Mutations in a minibinder against glutathione peroxidase

The target was glutathione peroxidase: MSKFYELAPSDKKGEPYSFSQLEGKVILIVNVASKCGFTPQYKELEELYQKHKDEGLVILGFPCNQFGHQEPGSDEEIAQFCTLNYGVTFPIMKKIEVNGNSVDPVYEFLKSQRAGILGFRGIKWNFEKFLVDRKGEVYERYSSLTKPASIEGDIEKLLKQ

The starting minibinder was: DAERERLLRLYLAEMERRVDAFKAEVRRRGGGSPSEAEEWAFVQSIQALGKDKYGPFSRDQEQRAMERFMELIAQ

Predicted starting complex, target first:
Amino acid sequence: MSKFYELAPSDKKGEPYSFSQLEGKVILIVNVASKCGFTPQYKELEELYQKHKDEGLVILGFPCNQFGHQEPGSDEEIAQFCTLNYGVTFPIMKKIEVNGNSVDPVYEFLKSQRAGILGFRGIKWNFEKFLVDRKGEVYERYSSLTKPASIEGDIEKLLKQ
Amino acid sequence: DAERERLLRLYLAEMERRVDAFKAEVRRRGGGSPSEAEEWAFVQSIQALGKDKYGPFSRDQEQRAMERFMELIAQ
């Protein structure tokens, strides 16, 4: 079994969210920020989720304040912002670090599995995405510039597996 | 508004110079990808440049700067 399913980051309430419950799902993981110019991507992410959740798509948003200090709020404020402003219904997790000495184990794993643009392993900005297949293997990594709607073809491919 | 756009142009020009210098240094050392620590330090330096010297910028300007940064890195 993939090491991915051994991960258990905290949800917005600080409770463990075990990835063992995600076995068999296609998972899109995104580092997010409520004050970033890319926050309109929340709407596209929610549209993907609503369209494919019953087929096995899970989307997880990880708030992160490391890029321009664009996510300063409490975990509860961040989740409320996403719901009120973008209608987000997929899980928004506890705020984490994605780079540096205190990187969350989820991102330590994800970065070890797929390099980004030009082989850069580190996360470069808000709204980078990782797509994980039904066996917990990282299928692909997408930059901040990749709109969520453009990932749908890959999601559909993995959902058929 | 005009002054913020002028500062954005100066920021983007300096960003390009720093990306070029970063790539040249990695190449000088024999090429290949930079280490993750080097990547993070460089990203932080670009963020600090925008915050400390040329900013503050609007959300639209920040998005345009990030798009340019990603383009420069990809080249």

All structures and binding outcomes here were computed predictions, untested by experiment.

The first candidate, E36D+Q47M, left the modelled interaction about as strong as that of the start. In the binder's second helix, the shorter Asp36 lost the salt bridge to target Lys111. Met47 still lay against target Phe67 and Trp125 but gave up glutamine's hydrogen bond to the Gly68 backbone. New contacts from the third helix may have compensated. Neither mutation was kept.

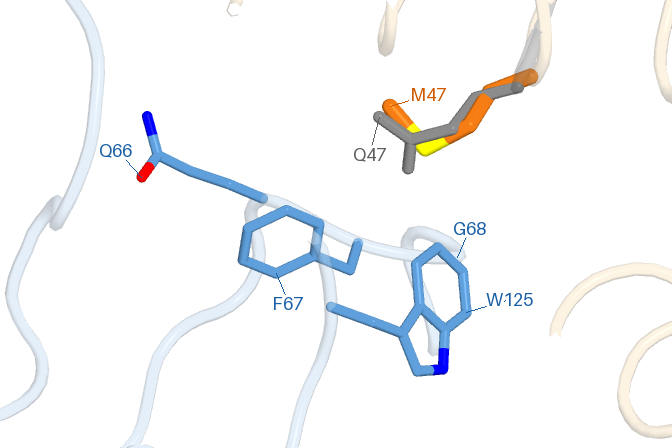
Q47M near target Phe67, Gly68 and Trp125, with the old side chain gray, the new one orange and target residues blue. Here and below, any dashes link polar atoms that lie close in one sampled model; the text follows the consensus of the predictions, so the two can differ.

K51R+Q63E also made little difference to predicted strength, and the start was retained. Binder Lys51 had only grazed target His69, and arginine found no lasting partner. In the third helix, Glu63 stayed against target Phe38 but lost Gly37, so a charged side chain of similar size seemed tolerable.

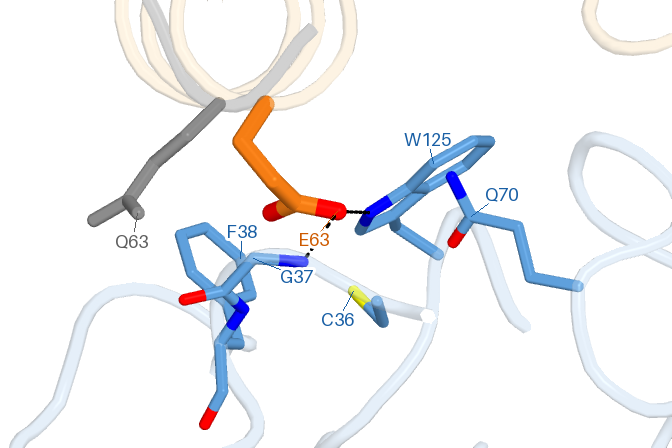
Q63E beside target Gly37 and Phe38.

With A41R+Q47L, the modelled interaction was again essentially unchanged, and the pair was dropped. Binder position 41 engaged the target neither before nor after. Leu47, like methionine, preserved the packing against target Phe67 and Trp125 without the hydrogen bond, suggesting that a nonpolar side chain could stand in for glutamine beside these rings.

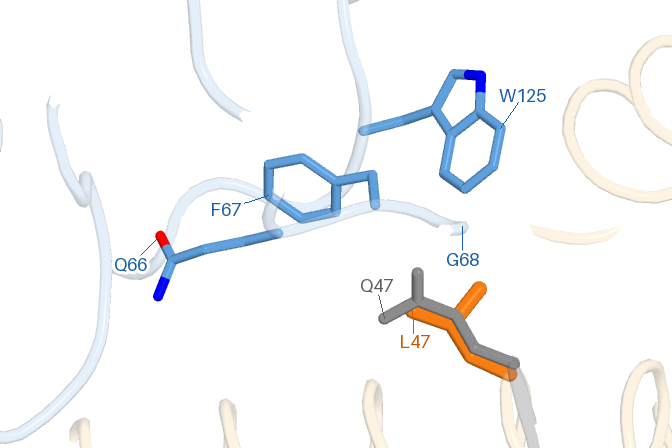
Q47L with target Phe67, Gly68 and Trp125.

P34S+E39R weakened the modelled interaction and was discarded. Pro34, in a binder loop, and Glu39, in the second helix, had both rested on target Phe120, and Glu39 had hydrogen bonded to the backbone of target Arg121 and Gly122. Arginine's side chain cannot accept hydrogen bonds as a carboxylate does, which may have mattered, but this candidate could not be placed reliably on the target, so its contacts were unknown.

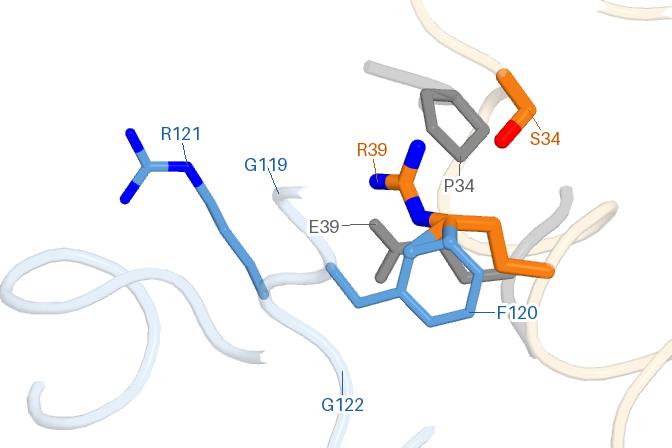
P34S+E39R with target Phe120, Arg121 and Gly122.

M70L+A74D strengthened the modelled interaction and became the best design so far. In the binder's third helix, Met70 had touched target Lys124 and Leu145; leucine kept both and added Phe38 and Trp125. Its compact, branched shape plausibly suited this largely nonpolar patch. Binder position 74 remained marginal, while Val43 and Ile73 gained packing against target Phe120 and Lys124, respectively. The contacts pointed toward leucine, though the two mutations were not tested separately.

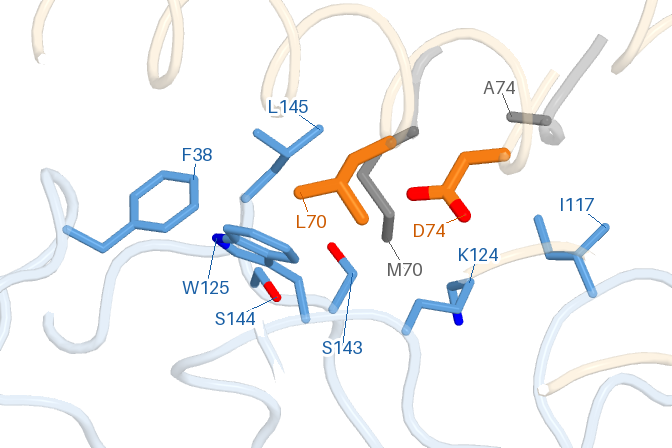
M70L+A74D among target Phe38, Lys124, Trp125, Ser143 and Leu145.

On that new background, Q47N+E62N gave a weaker predicted interaction and was not kept. Asn47, a methylene shorter than glutamine, lost both the hydrogen bond to the target Gly68 backbone and the contact with Trp125. Binder position 62 lost only a glancing contact with target Gln70. Since methionine and leucine had been tolerated at 47, asparagine may have been both too short for the bond and too polar to pack instead.

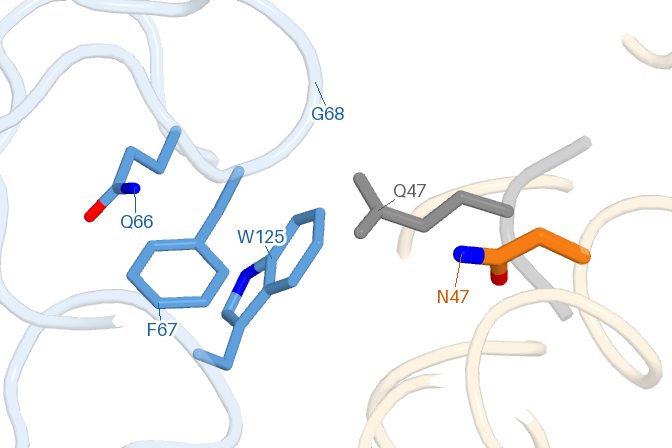
Q47N near target Phe67, Gly68 and Trp125.

The modelled interaction also got weaker with M66Q+L70Y, which was set aside. Binder Gln66 added a hydrogen bond to target Trp125 and a contact with Phe38. Tyr70 lost Phe38 but formed hydrogen bonds to target Glu128 and Ser144. These gains did not explain the decline. One possibility was that burying polar groups in a nonpolar patch cost more than the new bonds repaid.

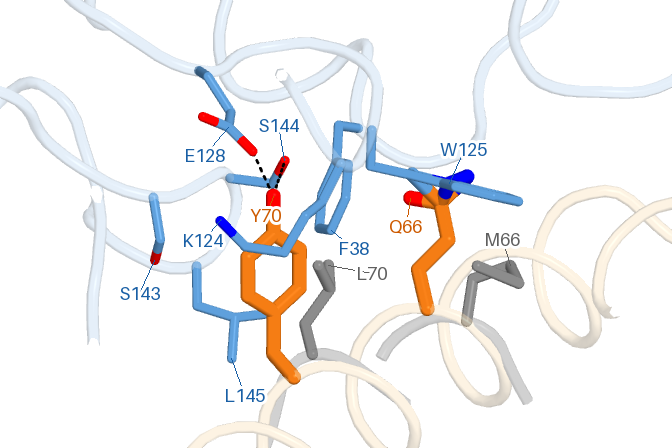
M66Q+L70Y with target Phe38, Trp125, Glu128 and Ser144.

F22V+E39I lowered the predicted strength and was dropped. In the binder's first helix, the small Val22 scarcely reached target Phe120, where phenylalanine had packed. Ile39 still met Phe120, but its hydrocarbon side chain could not replace glutamate's hydrogen bonds to the backbone of target Arg121 and Gly122. Either loss could have loosened the hold on this target loop.

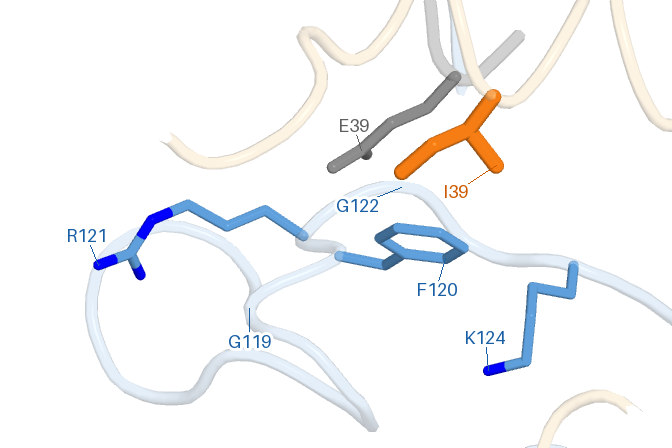
E39I beside target Phe120, Arg121 and Gly122.

K51R+I73M raised the predicted strength, and both mutations were carried forward. Binder Ile73 had contacted target Lys124, whereas the longer, flexible methionine reached Phe120 as well. That ring also gained binder Pro34 as a neighbor and lost Val43. Position 51 made no stable contact either way, and K51R had earlier been part of a neutral pair, so methionine seemed the likelier contributor.

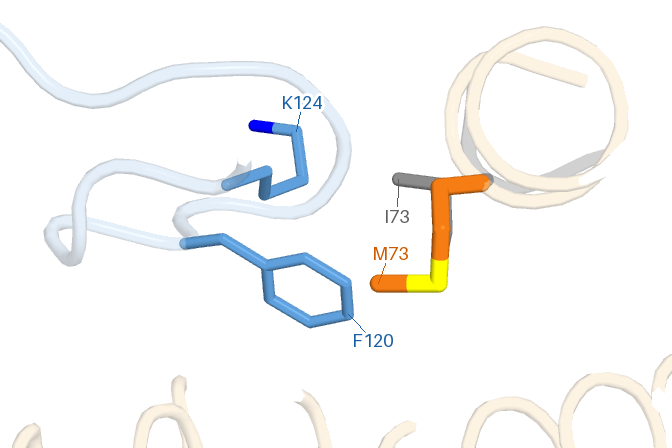
I73M with target Phe120 and Lys124.

For E39Y+L70S, the modelled interaction was weaker than in the best design so far, which stayed in place. Binder Tyr39 retained target Phe120 and the backbone hydrogen bond to Gly122, but not the one to Arg121. The small, polar Ser70 lost target Phe38 and Trp125 and only brushed Lys124 and Leu145, probably leaving that patch poorly filled. Both changes could have contributed.

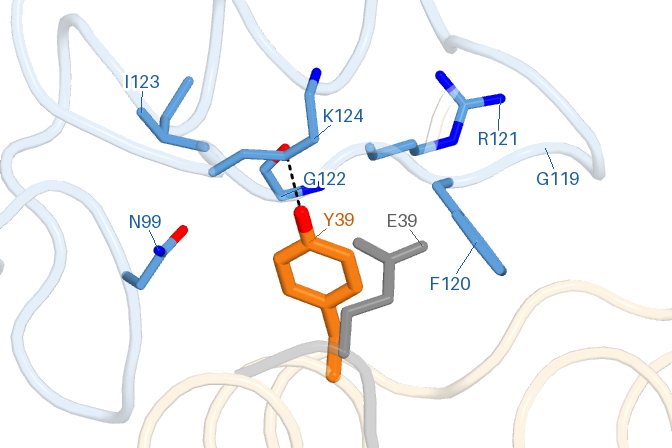
E39Y near target Phe120, Arg121 and Gly122.

K23R+E62K made the modelled interaction far weaker and was rejected. Binder position 23 lay against target Leu118 with either side chain, position 62 lost its faint contact with target Gln70, and binder Pro34 slipped off target Phe120. Such modest changes did not account for so large a fall. The charge reversal at 62 may have been unfavorable, but it was not tested alone.

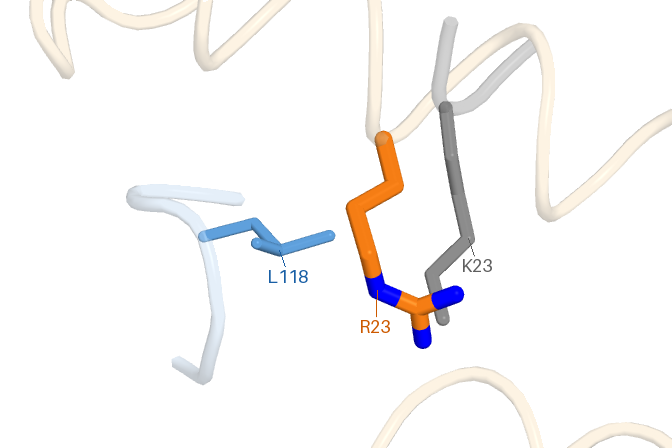
K23R beside target Leu118.

Predicted strength held roughly steady with F22I+R27K, and neither mutation was adopted. Binder Ile22 maintained the packing against target Phe120, suggesting that a sufficiently large aliphatic side chain could replace the ring. Lys27 gave up only arginine's slight touch on target Leu118.

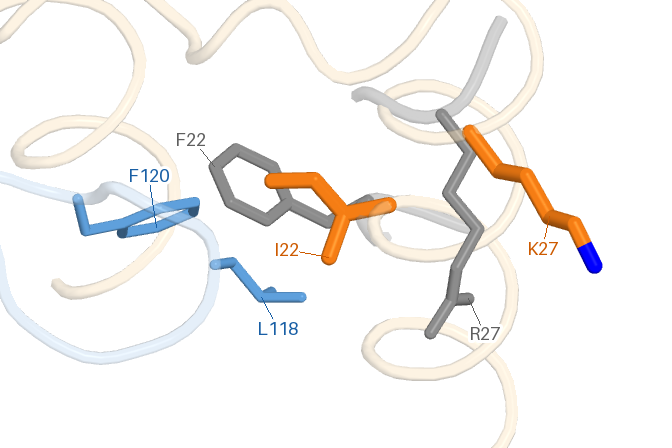
F22I+R27K with target Leu118 and Phe120.

F22I+W40H produced a far weaker modelled interaction and was discarded. In the binder's second helix, Trp40 had spanned target Gln66, Phe67 and Asn99, and the smaller histidine held none of them. Binder Gln47 and Gln63 also lost their hydrogen bonds to the target backbone, and Ile22 now hardly met target Phe120. Because F22I had just been tolerated in another pair, removal of the broad indole ring was the more probable cause.

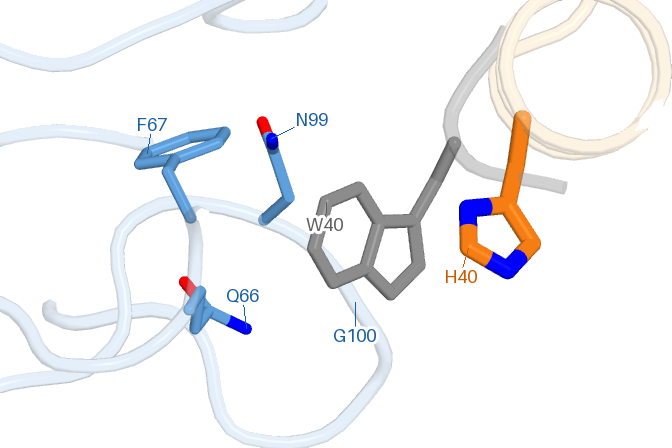
W40H near target Gln66, Phe67 and Asn99.

With V26M+D74L, the predicted interaction weakened, leaving the best design so far unchanged. Binder Val26 had rested against target Phe120, a contact that methionine lost despite its length. Asp74 by now formed a hydrogen bond to target Ser143, which leucine exchanged for packing against Ile117. The new nonpolar contact apparently did not offset these losses.

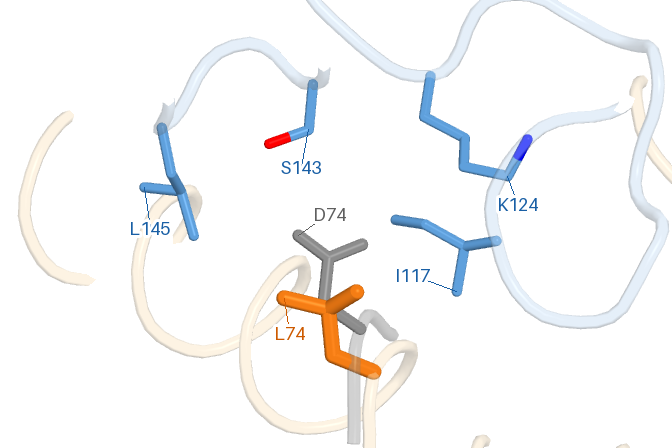
D74L with target Ile117 and Ser143.

With G31P+P34A, the modelled interaction became far stronger, giving a new best design so far. Both positions lay in the loop between the binder's first two helices. Gly31 had made no lasting contact, but Pro31 settled against target Leu118, and binder Gly32 gained a backbone-to-backbone hydrogen bond with that same residue. Ala34 gave up proline's contact with target Phe120. Proline restricts the backbone, so relocating it may have favored a loop shape that fitted Leu118, an effect attributable only to the pair.

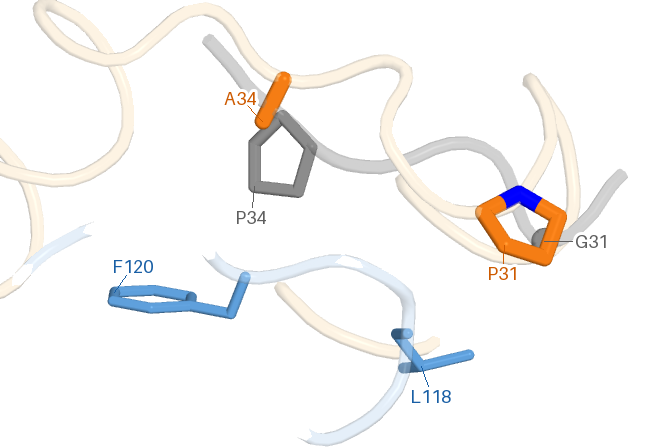
G31P+P34A beside target Leu118 and Phe120.

W40Y+E67V reduced the modelled strength and was not kept. Binder Tyr40, like histidine, failed to hold target Gln66, Phe67 and Asn99, and binder Gln47 again lost target Gly68 and Trp125. Val67 kept target Phe38 but no longer reached Leu145. Both mutations may have cost something, and the repeated pattern at 40 suggested that a smaller aromatic ring was insufficient.

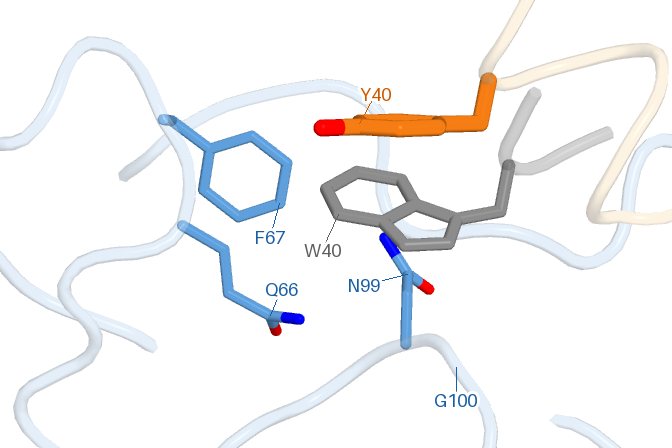
W40Y with target Gln66, Phe67 and Asn99.

The best design overall carried G31P+P34A+K51R+M70L+I73M+A74D, with a confidently modelled interface and a predicted interaction far stronger than that of the start. Its sequence was: DAERERLLRLYLAEMERRVDAFKAEVRRRGPGSASEAEEWAFVQSIQALGRDKYGPFSRDQEQRAMERFLELMDQ

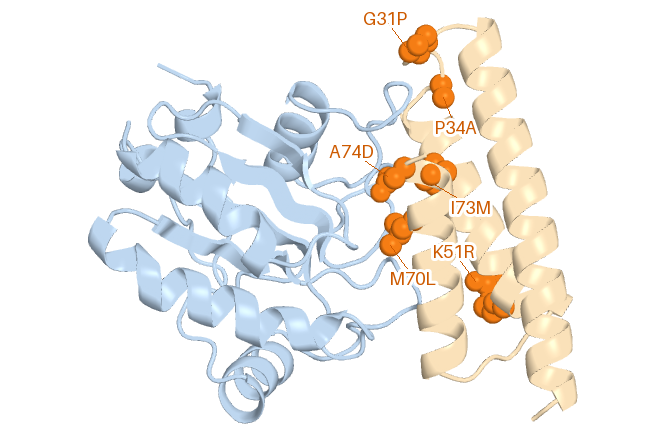
The final complex, with the target pale blue, the binder pale orange and side chains that differ from the start as orange spheres.

Against this site, made mostly of loops, the predictions favored nonpolar packing combined with hydrogen bonds to exposed backbone. On the binder's second helix, that meant tryptophan at 40 across target Gln66, Phe67 and Asn99, and glutamate at 39 for the backbone of target Arg121 and Gly122. Position 47 accepted glutamine, methionine or leucine against target Trp125. On the third helix, the preferred set was leucine at 70 among target Phe38, Lys124, Trp125 and Leu145, methionine at 73 reaching target Phe120, and aspartate at 74 beside target Ser143. The favored binder also had a bulky nonpolar residue at 22 for Phe120, and a loop with Pro31 and Ala34 that brought Gly32 to target Leu118.

The predictions argued against smaller rings at binder position 40, replacing Glu39, polar residues at 70, asparagine at 47, valine at 22 and possibly lysine at 62, although each of these cautions came from mutations made in pairs.